Target, a CBS domain protein from Kribbella: MAELVVGAIMTRNPVAVRPGTLFKDVVCALLAGEVCAVPVIDEGRKLVGIVAEGDILANLEFHGGLDPAPILRTGDGRKRWRMAAATTAAELMANAPCVVRVDTCTDRAARALAHSRQHLLCVVDNELRLVGVVTARNLLTLYQRSDDSIAAEVTALLTAHQGRPARTPADITINVCHGVVVLAGSLTYRSRVEQAGLVTSHVAGVVAVHNQLTYEVDDMLVTGF

Starting binder, a nanobody: QVQLQESGGGLVQPGGSLRLSCAASGRTSSIYSMGWFRQAPGKGREFVASITSSFSYTDYTDSVKGRFTISRDNAKNTMYLQMNNLKPEDTATYYCARGDVNQLLRDEEDVDHWGQGTQVTVSS

Predicted structure:
Amino acid sequence: MAELVVGAIMTRNPVAVRPGTLFKDVVCALLAGEVCAVPVIDEGRKLVGIVAEGDILANLEFHGGLDPAPILRTGDGRKRWRMAAATTAAELMANAPCVVRVDTCTDRAARALAHSRQHLLCVVDNELRLVGVVTARNLLTLYQRSDDSIAAEVTALLTAHQGRPARTPADITINVCHGVVVLAGSLTYRSRVEQAGLVTSHVAGVVAVHNQLTYEVDDMLVTGF
Amino acid sequence: QVQLQESGGGLVQPGGSLRLSCAASGRTSSIYSMGWFRQAPGKGREFVASITSSFSYTDYTDSVKGRFTISRDNAKNTMYLQMNNLKPEDTATYYCARGDVNQLLRDEEDVDHWGQGTQVTVSS
Repeated sequence: MAELVVGAIMTRNPVAVRPGTLFKDVVCALLAGEVCAVPVIDEGRKLVGIVAEGDILANLEFHGGLDPAPILRTGDGRKRWRMAAATTAAELMANAPCVVRVDTCTDRAARALAHSRQHLLCVVDNELRLVGVVTARNLLTLYQRSDDSIAAEVTALLTAHQGRPARTPADITINVCHGVVVLAGSLTYRSRVEQAGLVTSHVAGVVAVHNQLTYEVDDMLVTGF
Repeated sequence: QVQLQESGGGLVQPGGSLRLSCAASGRTSSIYSMGWFRQAPGKGREFVASITSSFSYTDYTDSVKGRFTISRDNAKNTMYLQMNNLKPEDTATYYCARGDVNQLLRDEEDVDHWGQGTQVTVSS
């Protein structure tokens, strides 16, 4: 099964900076990349951190650290005050980057991105070297898939059942229009109907699944507890 | 295909200490996060602590800061939670949690794999 992975949609050769990169050059990198955060890498391209727009804006918030330290010292307030004097990428790095692998599934990446404050995922190889980045715009390209491409993948998935006889596509009618998948036909077991809907809903670019499959035998009935 | 096995739970008096362990087996990757969630009787599962595989970033729920320390041993593929100065409100089933990305766990939605849980009871 060929599930879409981050490697298929990531921005390759992303804009990145070094720990010694000066403040204004970090700002230039953010603006040039049109991103809310920029990775920090070493000479071997190993990821060492990330600088987000918010990390930079502490400078403006506290006038380069000339403001007095916050009187009521919350963890975030005092940290932002100390960062206001930062002049290099190394000093600007405040929070862990969100890191994924090239083979991370796109739905998992979407979940990670939704929970990210930095709105950017760093994509690395097995040696922690930066090979790409993923933003929301990269994920939105999944919806550019044609209906025919979606239908082909759904057909392949629904005909390929591991460890048992596959039902042919002739028993399931698959129609895709504007990313909405309609499944129709009759299968033997309710569990197979439910599985078909679930598998289809995980295909990248699918907007909705209208599962109109019927079954002959309800093999999911509970006869106790 | 990651399996998580907790150990180290038990009964302890208030003020005591326990060390929880979580060993991961199966397909391993250098890019992950791990953490602990807990569930007291009649309550939902809540975040306790998390650690990332890279950069060793940690986070803790407020009620355990200064008392609990999360750590990991990459050679043993094991995560630990050192729990000191235990209080009756720490009584719960503690679940090991693992995410398939390097992102601190904070919500159940961040978790890709769960352990079976280990009981910690703090009473005199």

The target site spans a helical face (R108, R111, A112, H115), strands (V48, V99, V100, R101) and loops (L47, A94 to C98, S116, R117, L128). Numbering is sequential along each chain, with no antibody scheme. All structures and effects on binding here are computed predictions, not measurements. Each mutant edits the binder and is compared with the best design so far, from which it is made.

Q: What does D100E+V101Y+D110Q do in CDR3?

A: The predicted effect is strongly negative. Binder V101 originally packs against target V100 and R108, while binder D110 hydrogen-bonds to target R108 and H115. The mutant has no reliable pose. Tyrosine may be too bulky, but that edit is not isolated.

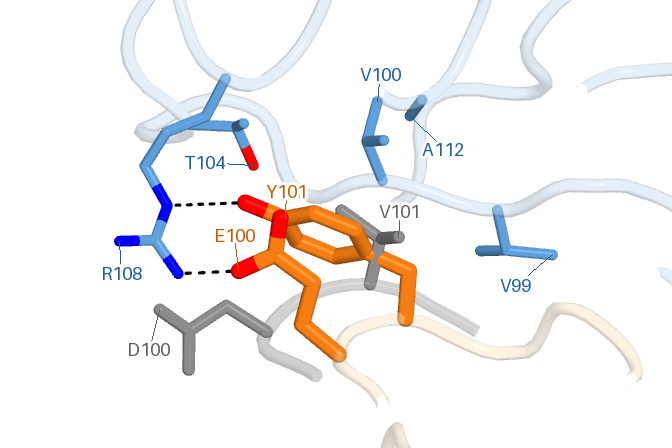
V101Y and D100E near target V100, R108 and A112, with old side chains gray, new ones orange and target residues blue. In every panel, a dashed line is a polar contact in that particular model; the text goes by what most predictions agree on, which may be fewer bonds.

Q: How does Y57R+V101Q+D110N fare?

A: The calculation heavily disfavors it. Binder Y57, in CDR2, normally rests on target N95 and A96, but this mutant cannot be placed with confidence. Adding positive charge and removing an acid may suit an arginine-rich site poorly.

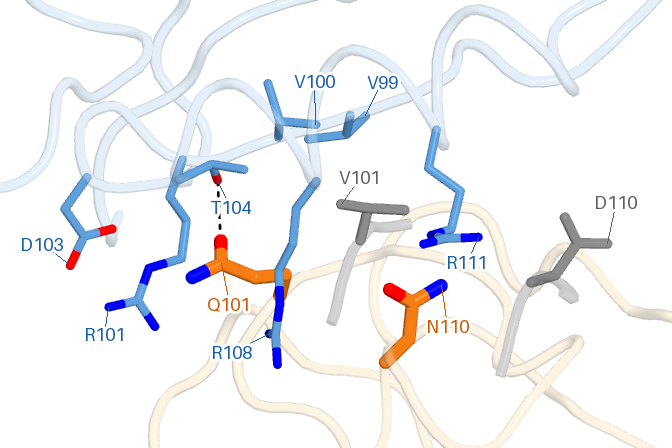
V101Q and D110N near target V100, R108 and R111.

Q: What about D110E alone?

A: It is disfavored, and its pose is uncertain. The charge is unchanged, so glutamate's extra length may fit poorly where aspartate bonds to target H115.

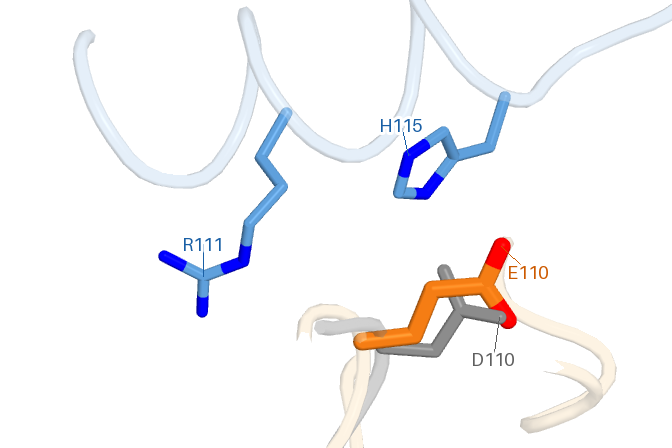
D110E laid onto the earlier design's pose, beside target R111 and H115.

Q: Does S33A, in CDR1, matter?

A: Its predicted effect is positive, and it is carried forward. Neither residue touches the target consistently, so contacts do not explain the gain.

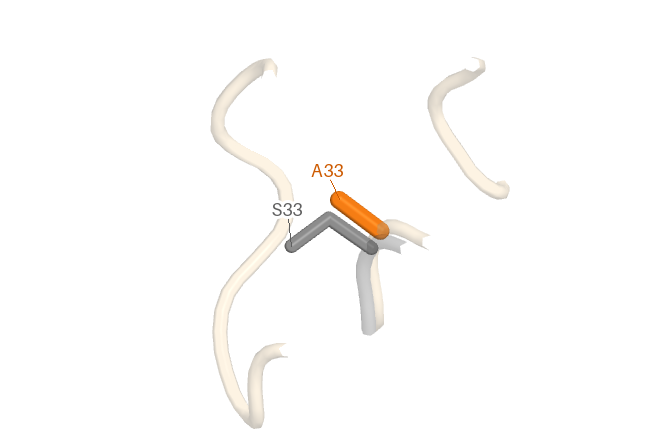
S33A, with no target residue close enough to draw.

Q: What follows from F55M in CDR2?

A: A large negative effect is predicted. Phenylalanine lies against target L47, V48 and P97, whereas methionine yields no dependable pose. This hydrophobic patch seems to prefer a flat ring to a flexible chain.

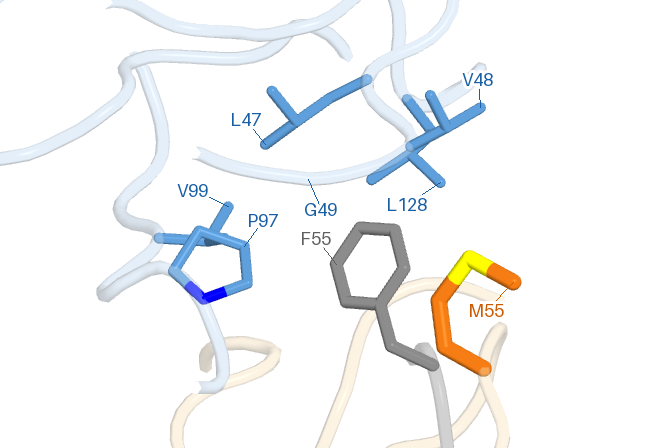
F55M beside target L47, V48 and P97.

Q: How is Y57F judged?

A: The calculation disfavors it. Without its hydroxyl, the ring still meets target N95 and A96 and also reaches A94, so the contacts offer no clear reason.

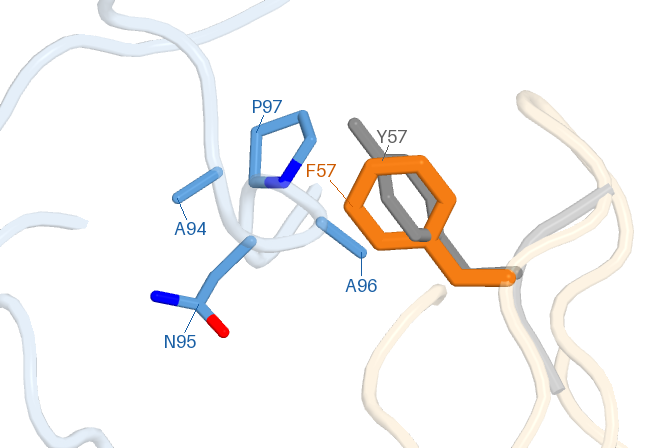
Y57F beside target A94, N95 and A96.

Q: What happens with S54L+D100E+L104P?

A: It is favored and becomes the best design so far. In CDR2, serine only grazes target L128, while leucine packs against both V99 and L128, plausibly burying more hydrophobic surface. Binder E100 still just brushes target R108, and position 104 still lacks steady contact. Binder V101 gains packing with target A112, and binder D112 loses packing with target R108. No single edit can take the credit.

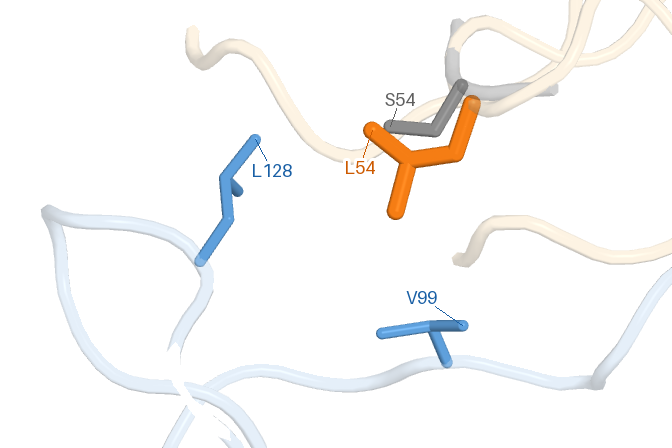
S54L beside target V99 and L128.

Q: And I31F+F55Y+Y57V?

A: This mutant is strongly disfavored, with no trustworthy pose. Binder I31, in CDR1, fits against target V99, R101 and V124. Phenylalanine could crowd that spot, though the CDR2 edits may contribute.

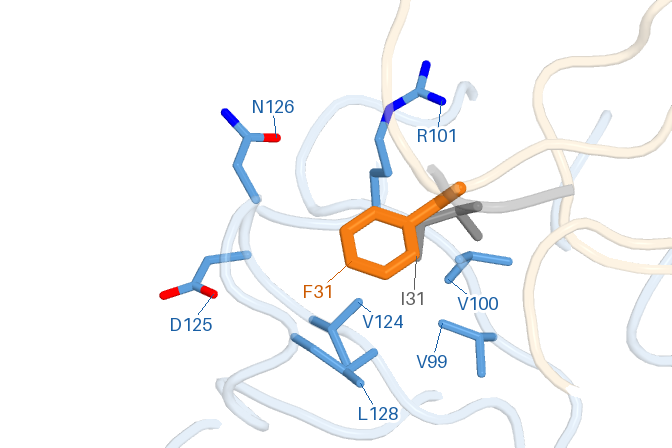
I31F near target V99, R101 and V124.

Q: Where does F55Y+Y57F+D110T land?

A: The predicted effect is about neutral, and it is not kept. Binder Y55 hydrogen-bonds to the backbone of target L47, and binder F57 preserves the loop packing. Binder T110 keeps its backbone bond to target R108 but loses the bond to H115, which binder Q103 and D107 now engage. Gains and losses may cancel.

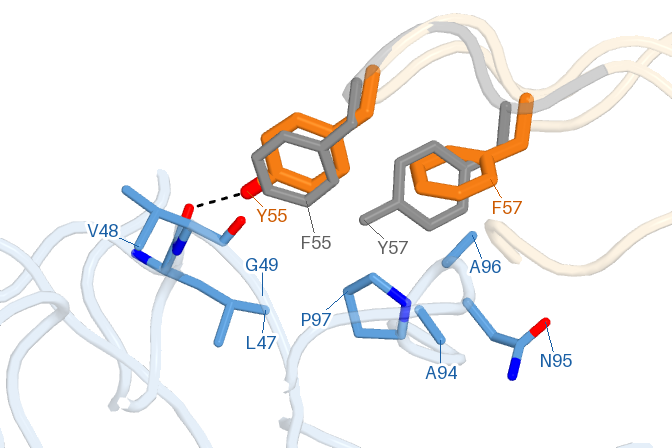
F55Y and Y57F near target L47, V48, N95, A96 and P97.

Q: What is the effect of Q103I in CDR3?

A: It is predicted to be sharply negative. Isoleucine still contacts target C98 and A112 but cannot make glutamine's hydrogen bond to the A112 backbone, a likely cost. Binder V101 also loses target A112, and binder R106 comes near the like charge of target R117.

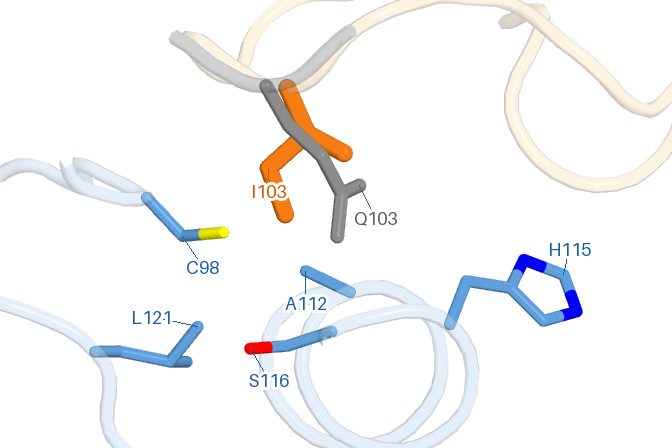
Q103I beside target C98 and A112.

Q: How does I31V+G99S+N102S compare?

A: The calculation favors it, and all three edits are kept. Binder V31 trades target V124 for V100. Binder S99 hydrogen-bonds to target R108, which glycine hardly reached. Binder S102 gives up a bond to target P97 but retains the backbone pairing with target V99. The new bond may help, though it is not tested alone.

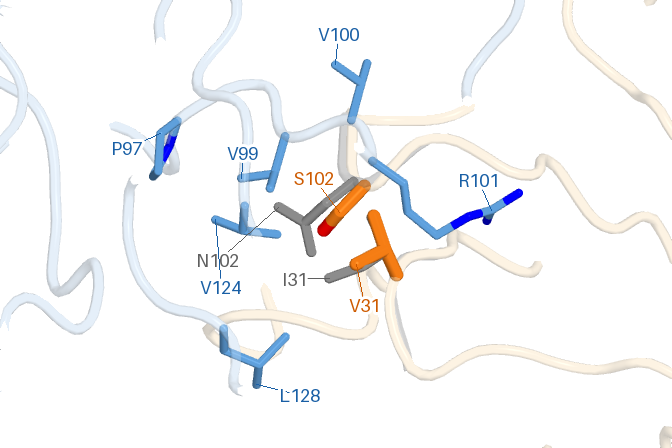
I31V and N102S near target P97, V99, V100 and R101.

Q: What does Y57S change?

A: Little, by the calculation, so tyrosine stays. Serine scarcely reaches target A96, where the ring packed, and binder S99 loses its bond to target R108. Neither contact appears essential here.

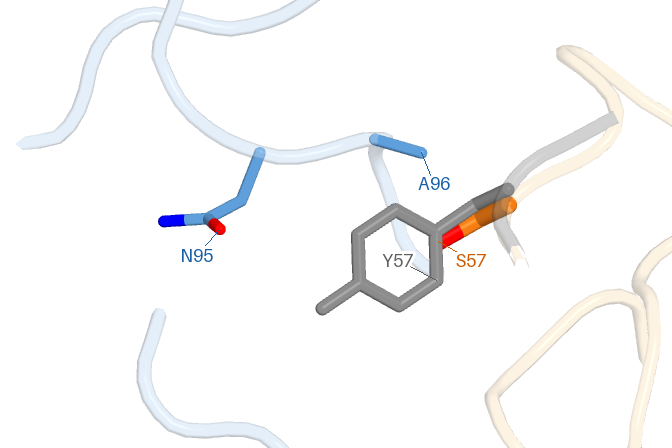
Y57S beside target N95 and A96.

Q: What comes of S30L+S99K+V101E?

A: The predicted effect is very negative, and the pose is unresolved. Binder S30 only skims target L128, so the CDR3 edits are likelier causes. Lysine brings positive charge toward target R108, and glutamate replaces a valine nestled against target V100 and A112.

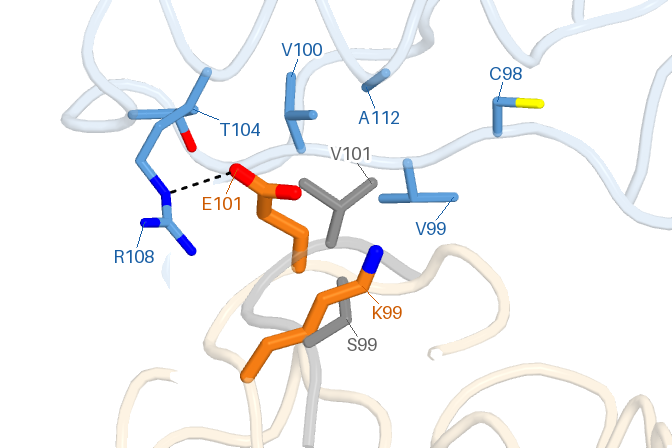
V101E and S99K near target V100, R108 and A112.

Q: How does Y57F+Q103Y+E109W turn out?

A: It is favored and becomes the best design so far. Binder Y103 leaves target A112, lies across P97, C98 and S116, and hydrogen-bonds to the R117 backbone. Binder W109 loses glutamate's bond to target H115 but packs against R111 and H115, both good partners for an aromatic ring. Binder F57 touches target N95 as well as A96. Y57F alone was disfavored earlier, which suggests the gain comes from CDR3.

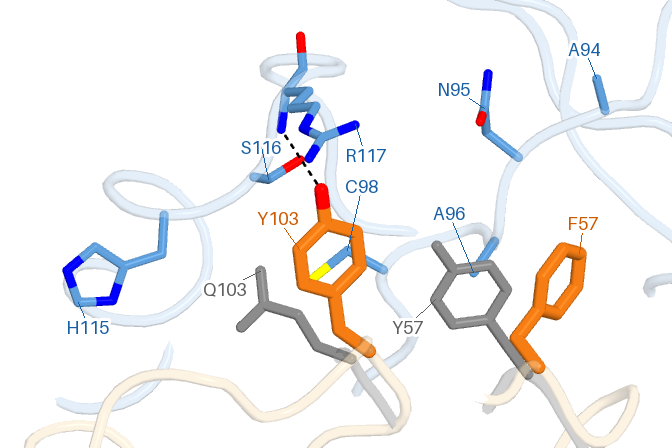
Q103Y and Y57F near target N95, A96, C98, S116 and R117.

Q: What about F57S+S102E+W109E?

A: The predicted effect is negative. Removing both rings leaves only glancing contact with target A96, R111 and H115, while binder E102 keeps the backbone pairing with target V99. Serine at binder position 57 was tolerated before, so losing tryptophan is a plausible cause, although S102E may share the cost.

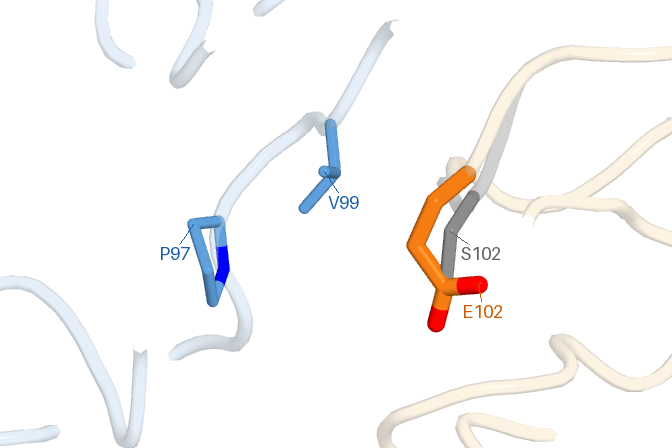
S102E beside target P97 and V99.

Q: How does V31I+V101P+D112W fare?

A: It is heavily disfavored, and no convincing pose emerges. Tryptophan removes the acid that forms a salt bridge with target R108, and proline may distort CDR3 next to its backbone pairing with target V99. Isoleucine at binder position 31, present in earlier designs, is less suspect.

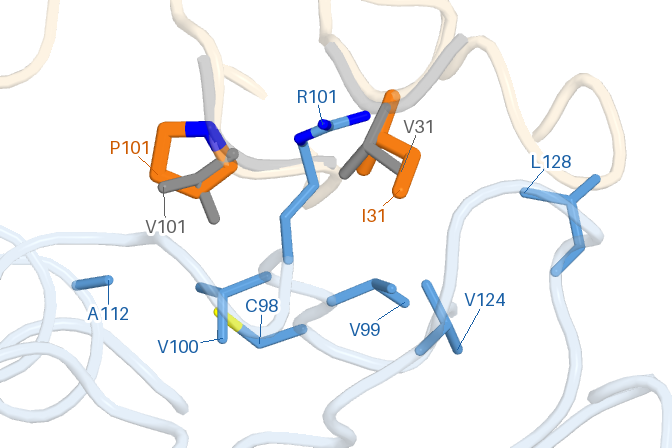
V31I and V101P near target V99, V100, R101 and A112.

The best design overall carries I31V+S33A+S54L+Y57F+G99S+D100E+N102S+Q103Y+L104P+E109W. The calculation strongly favors it over the start, and its interface is predicted with confidence.

Its sequence: QVQLQESGGGLVQPGGSLRLSCAASGRTSSVYAMGWFRQAPGKGREFVASITSLFSFTDYTDSVKGRFTISRDNAKNTMYLQMNNLKPEDTATYYCARSEVSYPLRDEWDVDHWGQGTQVTVSS

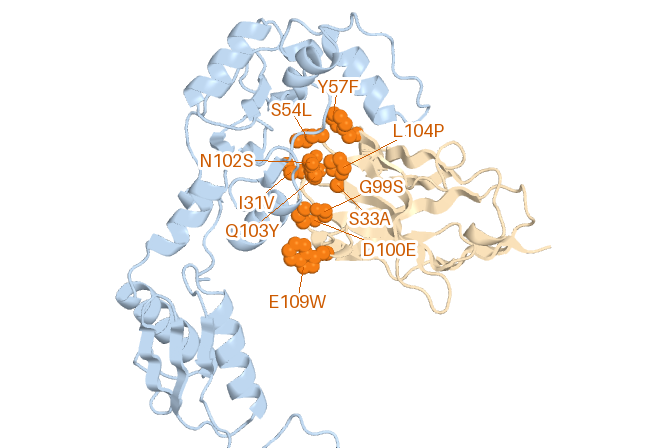
The final complex, with the target pale blue, the binder pale orange and side chains that differ from the start as orange spheres.

Against this target, the predictions favor hydrophobic cover for the strands and nearby loops: modest aliphatic side chains at binder positions 31 and 101, leucine at 54 and an aromatic ring at 55. Binder position 102 pairs with target V99 through its backbone, and position 57 can do without a ring. At binder position 103, they favor a side chain that both packs and hydrogen-bonds to the target backbone, such as glutamine or tyrosine. Alanine is preferred to serine at 33, despite making no steady contact.

Around the target's basic residues, the favored binder sets W109 against target R111 and H115, with S99, D110 and D112 engaging target R108. Binder E100 forms a salt bridge with target R101 in the final model.

The predictions argue most directly against methionine at binder position 55, isoleucine at 103 and glutamate at 110. Replacing binder V101 or adding positive charge also looks risky, although that evidence comes only from combined edits.